# Fitting a nanobody to a DEAD/DEAH box helicase

An exposed patch of aromatic and charged side chains poses a chemical problem: a binder must cover the rings without stranding the neighboring charges away from water. Here the patch lay on a DEAD/DEAH box helicase from Enterobacteriaceae.

Target sequence, possibly a single domain: MNQRRKVITYVDAICGSGKSTTLQHYIKSSLLTNSEAIPPRFLLVMPTHELCGQVREELEQRRRVKSYHVDTETEAVNLLISTLEYDFQHSVIICTHQCFIHYCYRAALETELQNLLRNFSIFVDE

Starting nanobody: QVQLVESGGGLVQAGGSLRLSCAASGITLSDATTGWYRQAPGKERELVAGIRAGSDKTYYADSVKGRFTISRDNAKNTVYLQMNSLKPEDTAVYYCAARLASDPNRVYWGQGTQVTVSS

Folding the sequences together gives this model.
Amino acid sequence: MNQRRKVITYVDAICGSGKSTTLQHYIKSSLLTNSEAIPPRFLLVMPTHELCGQVREELEQRRRVKSYHVDTETEAVNLLISTLEYDFQHSVIICTHQCFIHYCYRAALETELQNLLRNFSIFVDE
Amino acid sequence: QVQLVESGGGLVQAGGSLRLSCAASGITLSDATTGWYRQAPGKERELVAGIRAGSDKTYYADSVKGRFTISRDNAKNTVYLQMNSLKPEDTAVYYCAARLASDPNRVYWGQGTQVTVSS
Repeated sequence: MNQRRKVITYVDAICGSGKSTTLQHYIKSSLLTNSEAIPPRFLLVMPTHELCGQVREELEQRRRVKSYHVDTETEAVNLLISTLEYDFQHSVIICTHQCFIHYCYRAALETELQNLLRNFSIFVDE
Repeated sequence: QVQLVESGGGLVQAGGSLRLSCAASGITLSDATTGWYRQAPGKERELVAGIRAGSDKTYYADSVKGRFTISRDNAKNTVYLQMNSLKPEDTAVYYCAARLASDPNRVYWGQGTQVTVSS
């Protein structure tokens, strides 16, 4: 298994209902099947802060999945960086497209930020 | 087997200082990103400070910046949290956690140490 490849998984959401529910179910199933190993970690990239908050609430309340939404409008990329690097307690980190695009711009300049993304299964919801 | 053991917690007056230690066995902390977290009653656990594997790069939450200092002693395989100018709001159970750069999905947690700051 070549561990140097980045894996970015793309999910095209239609109206935000069926595909979001399927993704949440997939995340929960993945966490349950890794009960003896350190659970996989997920980065969810959503179009708006409102949708980020909705998905977080659904993961927490309906799926009992610990998740964190990077929910600031200012300097959100700095909060995302620190969260990806140091948040060891949430299985799912959630941010907006704008925040993630800025992260990727910074990561093009910093190998450490590229390496941080390798720690996550990344899903982009359009 | 990996083990992280926190020590240094206790009862202290507001304005005082404490130094927390996170001693590791079975893992080399210079190869691990280590964080300090805290959880007060009725609140979610929050990241307080972090130090990156293989470097001196550190992170502090805004609520503790300028008052807390994280450091690593590679010879003792120990990470410290120096807490100065303590406030009652810093009262919590403090946990250390470490993640190896070589195995980024594996995180090890300590058992926690209580810090109580009285006014």

Numbering runs sequentially along each chain rather than following an antibody scheme. All structures and outcomes were computed, and none was checked by experiment.

In the starting model, the nanobody's T33, L47 and Y59 lay against target Y86, while its T33, Y37, A97, R99, V107 and W109 surrounded target F88. Each variant was made from the running best, initially this nanobody, and compared with it.

## T33I + R99Y

Predicted binding was far weaker with T33I + R99Y. T33 in CDR1 had touched target Y86 and F88, and R99 in CDR3 had rested on F88, near the like charge of target R41. Although that potential repulsion was removed, no reliable pose emerged, and neither substitution could be blamed alone.

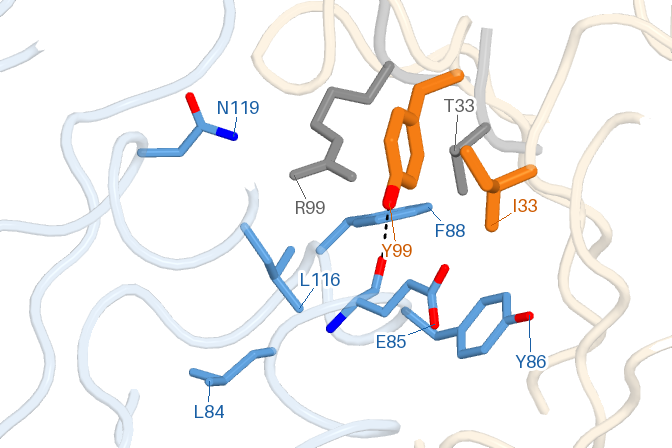
T33I and R99Y near target E85, Y86 and F88, with old side chains gray, new ones orange and target residues blue. The close-ups each come from a single predicted structure, whose polar contacts are dashed; the text goes by what most predictions agree on, which may be fewer bonds.

## G50K

G50K sent computed binding sharply down. G50 in CDR2 had only grazed target Y86, and the lysine variant could not be placed with confidence. A long, charged side chain probably lacked room beside the ring.

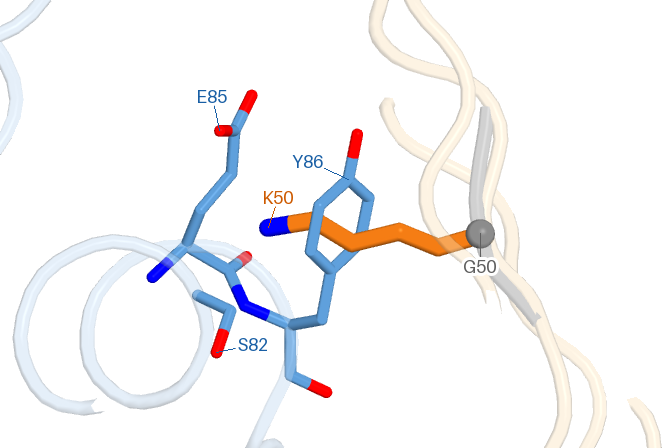
G50K, laid onto the earlier pose, near target S82, E85 and Y86.

## R52Y + V107S

R52Y + V107S came out far behind in the prediction. R52 in CDR2 had formed a salt bridge with target E85 and touched target E112, while V107 in CDR3 had met target F88. The pose became uncertain, perhaps through loss of the positive charge, the nonpolar contact or both.

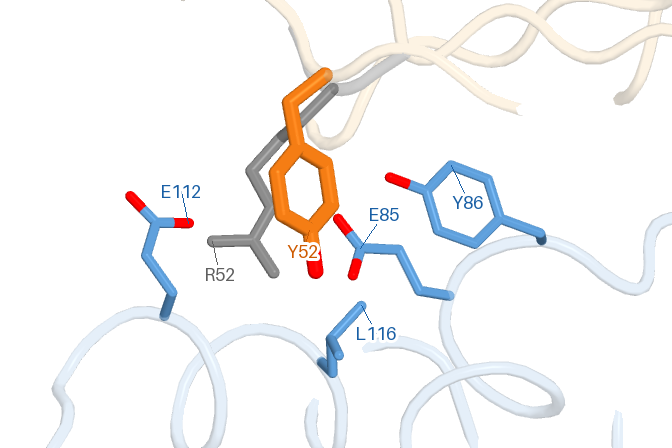
R52Y, superimposed on the earlier pose, near target E85, Y86 and E112.

## G35P + P104I

Predicted binding improved with G35P + P104I, which became the running best. In CDR1, G35 had scarcely reached target F88, whereas proline lay against both Y86 and F88, plausibly filling a gap with its nonpolar ring. In CDR3, isoleucine kept P104's contact with target N119. Framework Y37 also shifted its packing from target F88 to Q89. The gain belonged to the pair, as neither was tried separately.

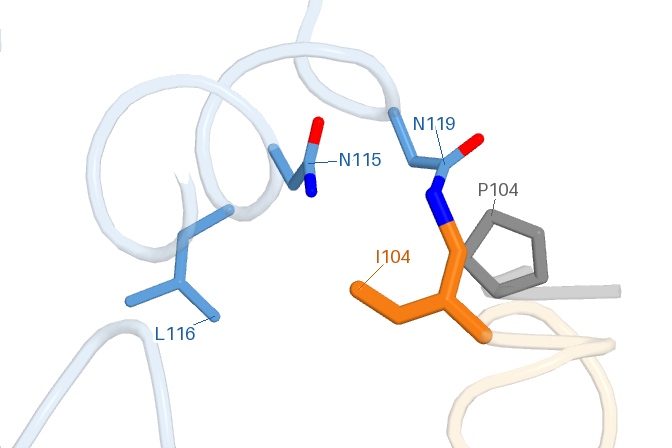
P104I beside target N115, L116 and N119.

## R52N + N105Q

With R52N + N105Q, computed binding fell steeply. R52 had paired with target E85, and N105 in CDR3 had touched target I38; the variant had no dependable pose. Short, neutral asparagine cannot make a salt bridge, a likely cost, although N105Q may have contributed.

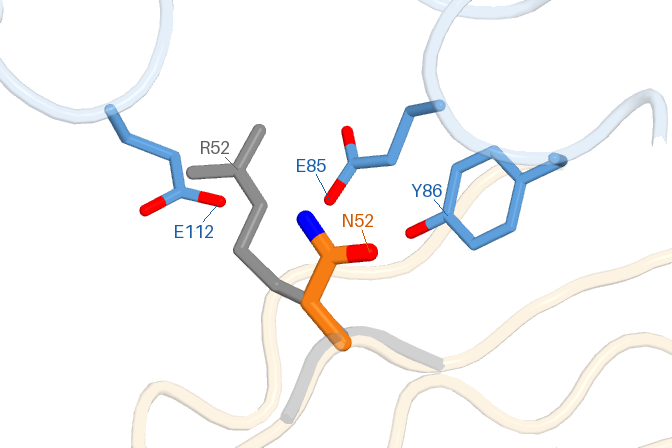
R52N, laid onto the earlier pose, near target E85, Y86 and E112.

## G50I + A98G

G50I + A98G greatly reduced predicted binding. G50 and CDR3's A98 had only brushed target Y86 and F88, respectively, yet the pose became unreliable. Isoleucine may have crowded position 50, as suspected for lysine, while glycine may have loosened CDR3.

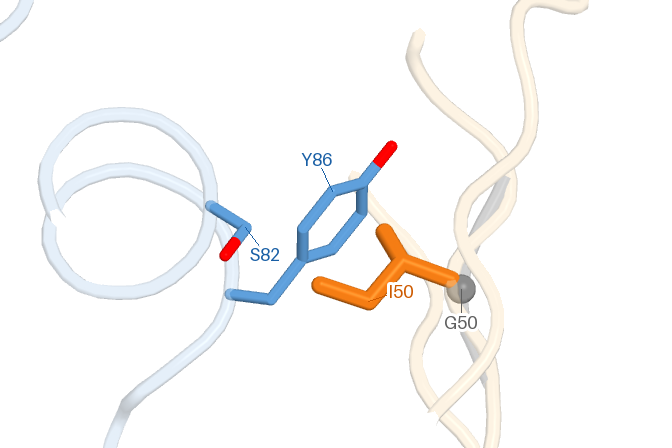
G50I, superimposed on the earlier pose, near target S82 and Y86.

## V107F

Computed binding went up with V107F, making it the running best. Valine had touched target I38 and F88; phenylalanine kept F88 and met target R41 instead of I38. An aromatic ring can lie against both another ring and arginine's flat, charged end, which probably suited this spot.

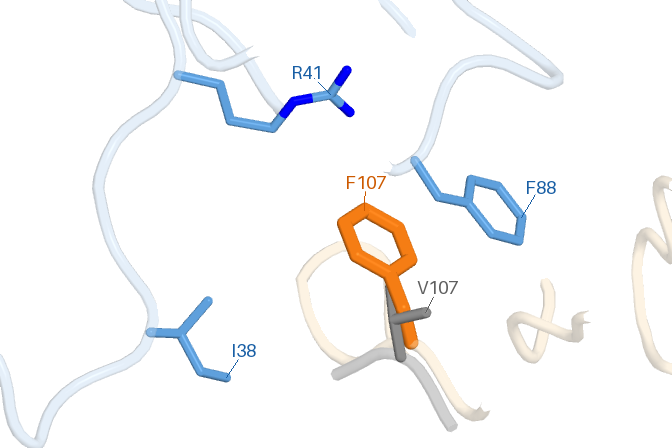
V107F among target I38, R41 and F88.

## I104L + F107L

Predicted binding was much weaker for I104L + F107L. I104 had contacted target N119, and F107 had spanned target R41 and F88. Both positions stayed hydrophobic, yet the nanobody could not be reliably placed, suggesting that shape or aromatic character mattered at one or both.

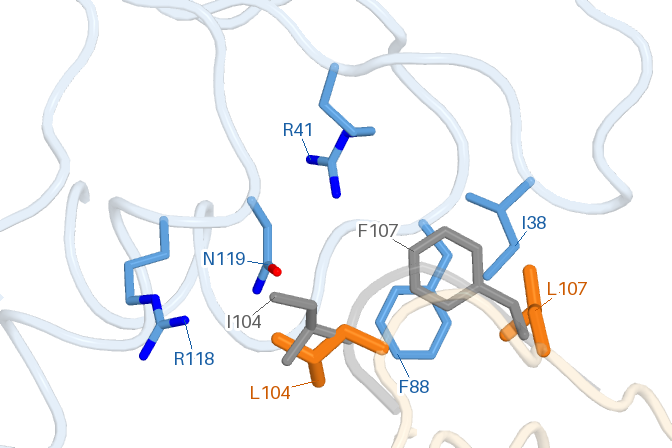
I104L and F107L near target R41, F88 and N119.

## G54N

G54N came out ahead in the prediction and was carried forward. Neither glycine nor asparagine at this CDR2 position made a lasting contact with the target, so the contacts did not explain the gain.

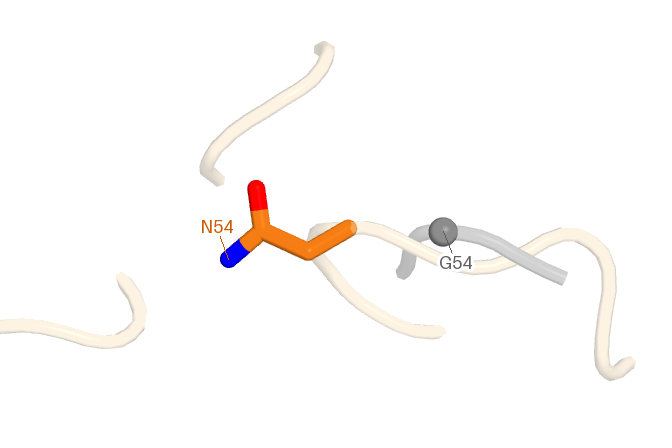
G54N, with no target residue close enough to draw.

## R99H

R99H lowered computed binding greatly. Arginine had rested against target F88, and histidine left the pose uncertain. As with the earlier tyrosine, a ring may have been a poor substitute for arginine's long, flexible chain, and here no second substitution clouded the comparison.

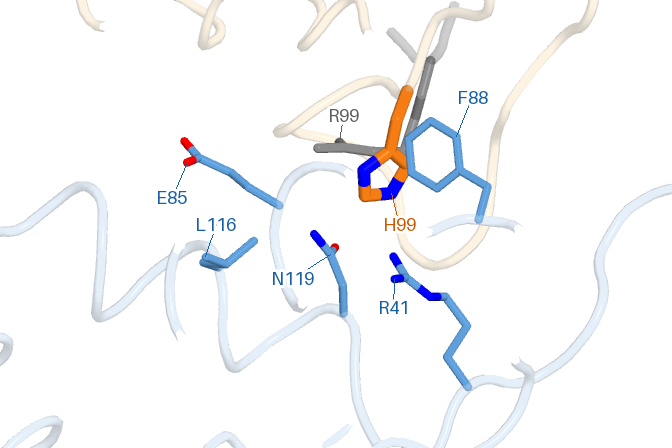
R99H near target R41, E85 and F88.

## A53S

Predicted binding was essentially unchanged by A53S, so the running best kept alanine. Neither residue at this CDR2 position steadily touched the target, and the added hydroxyl apparently found no partner there.

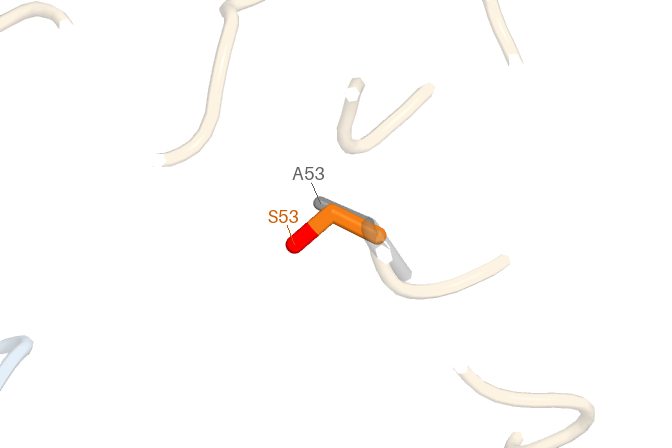
A53S, with no target residue within drawing range.

## R52H

R52H left predicted binding far weaker. Arginine had made a salt bridge with target E85 and a backbone hydrogen bond to target Y86; histidine gave no trustworthy pose. Because histidine is shorter and mostly neutral, this single substitution supported the inference that position 52 needed reach and positive charge.

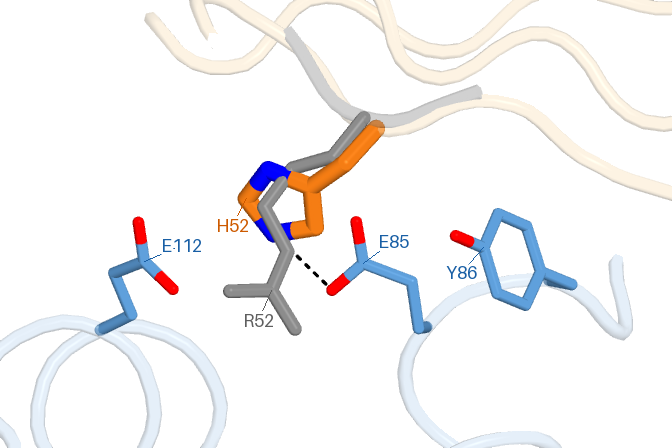
R52H beside target E85, Y86 and E112.

## N54Y

Computed binding dropped sharply with N54Y. Neither residue held a steady target contact, but in CDR3, N105 lost its packing against target R41 and its hydrogen bond to the backbone of target N119, touching target I38 instead. The effect was presumably indirect, by a route the contacts did not reveal.

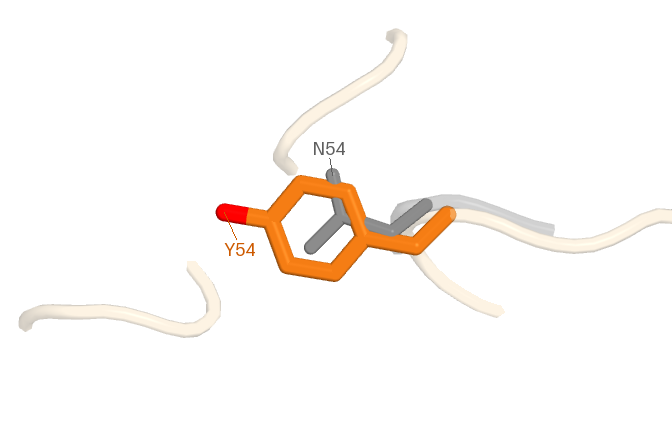
N54Y, with no target residue near enough to show.

## I104V

I104V came out about level in the prediction, and isoleucine was retained. By now I104 only skimmed target R118 and N119, while valine rested against N119. This position seemed to accept either branched side chain.

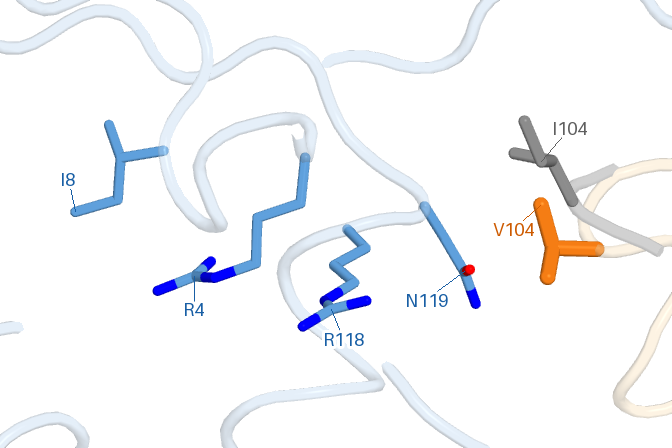
I104V near target R4, I8, R118 and N119.

## S30Y + F107V

Predicted binding was greatly reduced by S30Y + F107V. Position 30 in CDR1 had no stable target contact before or after. Valine at 107 kept target F88 but traded R41 for I38, and the nanobody's R52 and N105 lost their hydrogen bonds to target Y86 and N119. Reversing V107F probably contributed, though S30Y could not be excluded.

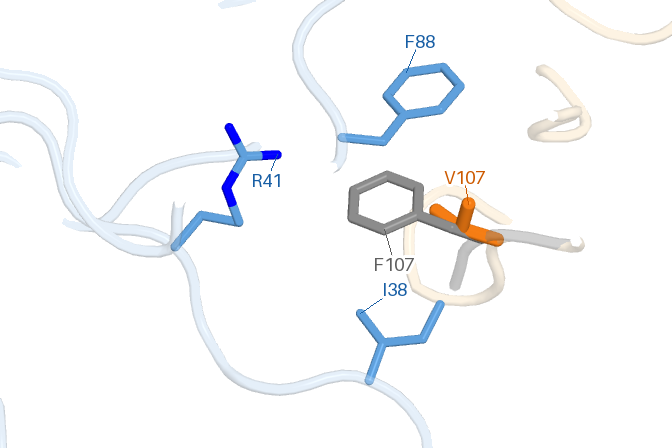
F107V among target I38, R41 and F88.

## T34V + D103E

T34V + D103E strengthened predicted binding and became the running best. Neither position 34 in CDR1 nor 103 in CDR3 steadily touched the target in either form. Framework R45 gained a hydrogen bond to target Q89, possibly through a small adjustment of the pose that could not be assigned to either substitution.

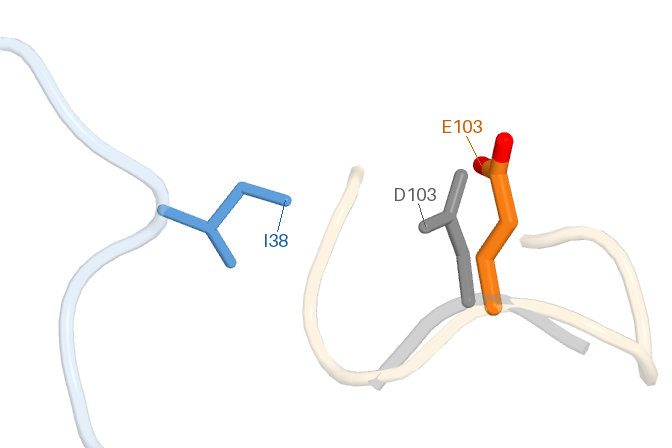
D103E near target I38.

## Y59Q + F107W

Y59Q + F107W finished far behind in the prediction. In CDR2, glutamine kept Y59's contact with target Y86 and replaced packing against target S82 with a hydrogen bond. Tryptophan at 107 kept target F88 but left R41 for Y86. The nanobody's T33 gained a hydrogen bond to target E85, while its P35 lost contact with target F88 and its Y37 lost a hydrogen bond to that residue's backbone. Either substitution could have driven this rearrangement.

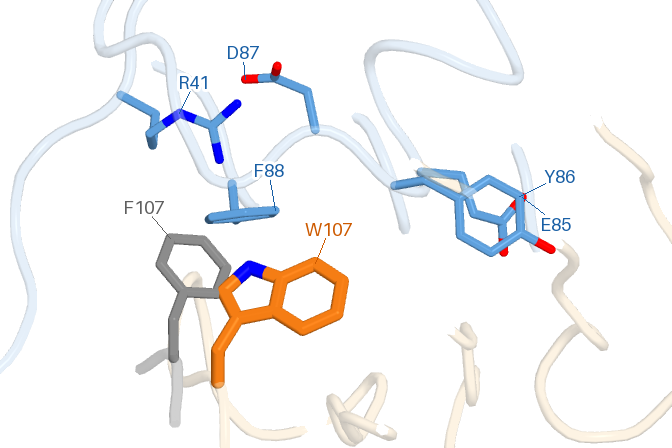
F107W near target R41, Y86 and F88.

## F107G

Computed binding went far down with F107G. Glycine kept neither of the ring's contacts with target R41 and F88. The nanobody's R45, R52 and N105 each lost a hydrogen bond, and its R99 now lay near the like charge of target R41. The ring therefore seemed to steady the wider interface.

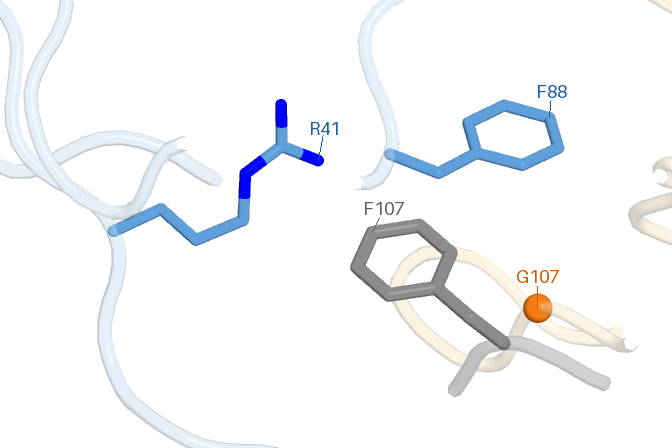
F107G beside target R41 and F88.

## G35P + P104I + V107F + G54N + T34V + D103E

The overall best design carried these six substitutions. Its predicted binding was far stronger than that of the starting nanobody, and its interface was modelled with confidence.

Final sequence: QVQLVESGGGLVQAGGSLRLSCAASGITLSDATVPWYRQAPGKERELVAGIRANSDKTYYADSVKGRFTISRDNAKNTVYLQMNSLKPEDTAVYYCAARLASEINRFYWGQGTQVTVSS

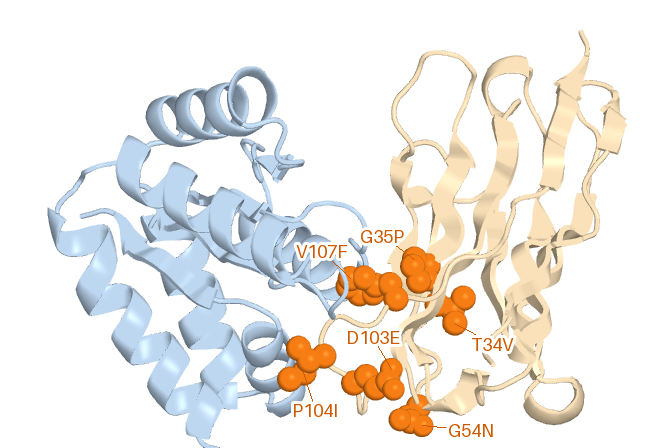
The final complex, with the target pale blue, the nanobody pale orange and side chains that differ from the start as orange spheres.

## What this target wants from a binder

The predictions favored close packing around target Y86 and F88. The nanobody's T33, L47 and Y59 covered the tyrosine, its A97, R99, F107 and W109 covered the phenylalanine, and its P35 touched both. Phenylalanine was the best residue tried at 107, where it also reached target R41.

Around this core, the predictions favored arginine at 52, paired with target E85, and at 99, hydrogen bonded to the backbone of that glutamate. The nanobody's Y37, R45 and N105 supplied further hydrogen bonds. Position 104 accepted isoleucine or valine, while the preference for N54, and for V34 with E103, had no explanation in direct contacts.

The predictions argued against replacing either of the arginines at 52 and 99, putting a large side chain in place of G50, placing tyrosine at 54, or removing the ring at 107. Leucine and tryptophan at 107 also fared poorly, although each was tried only alongside another substitution.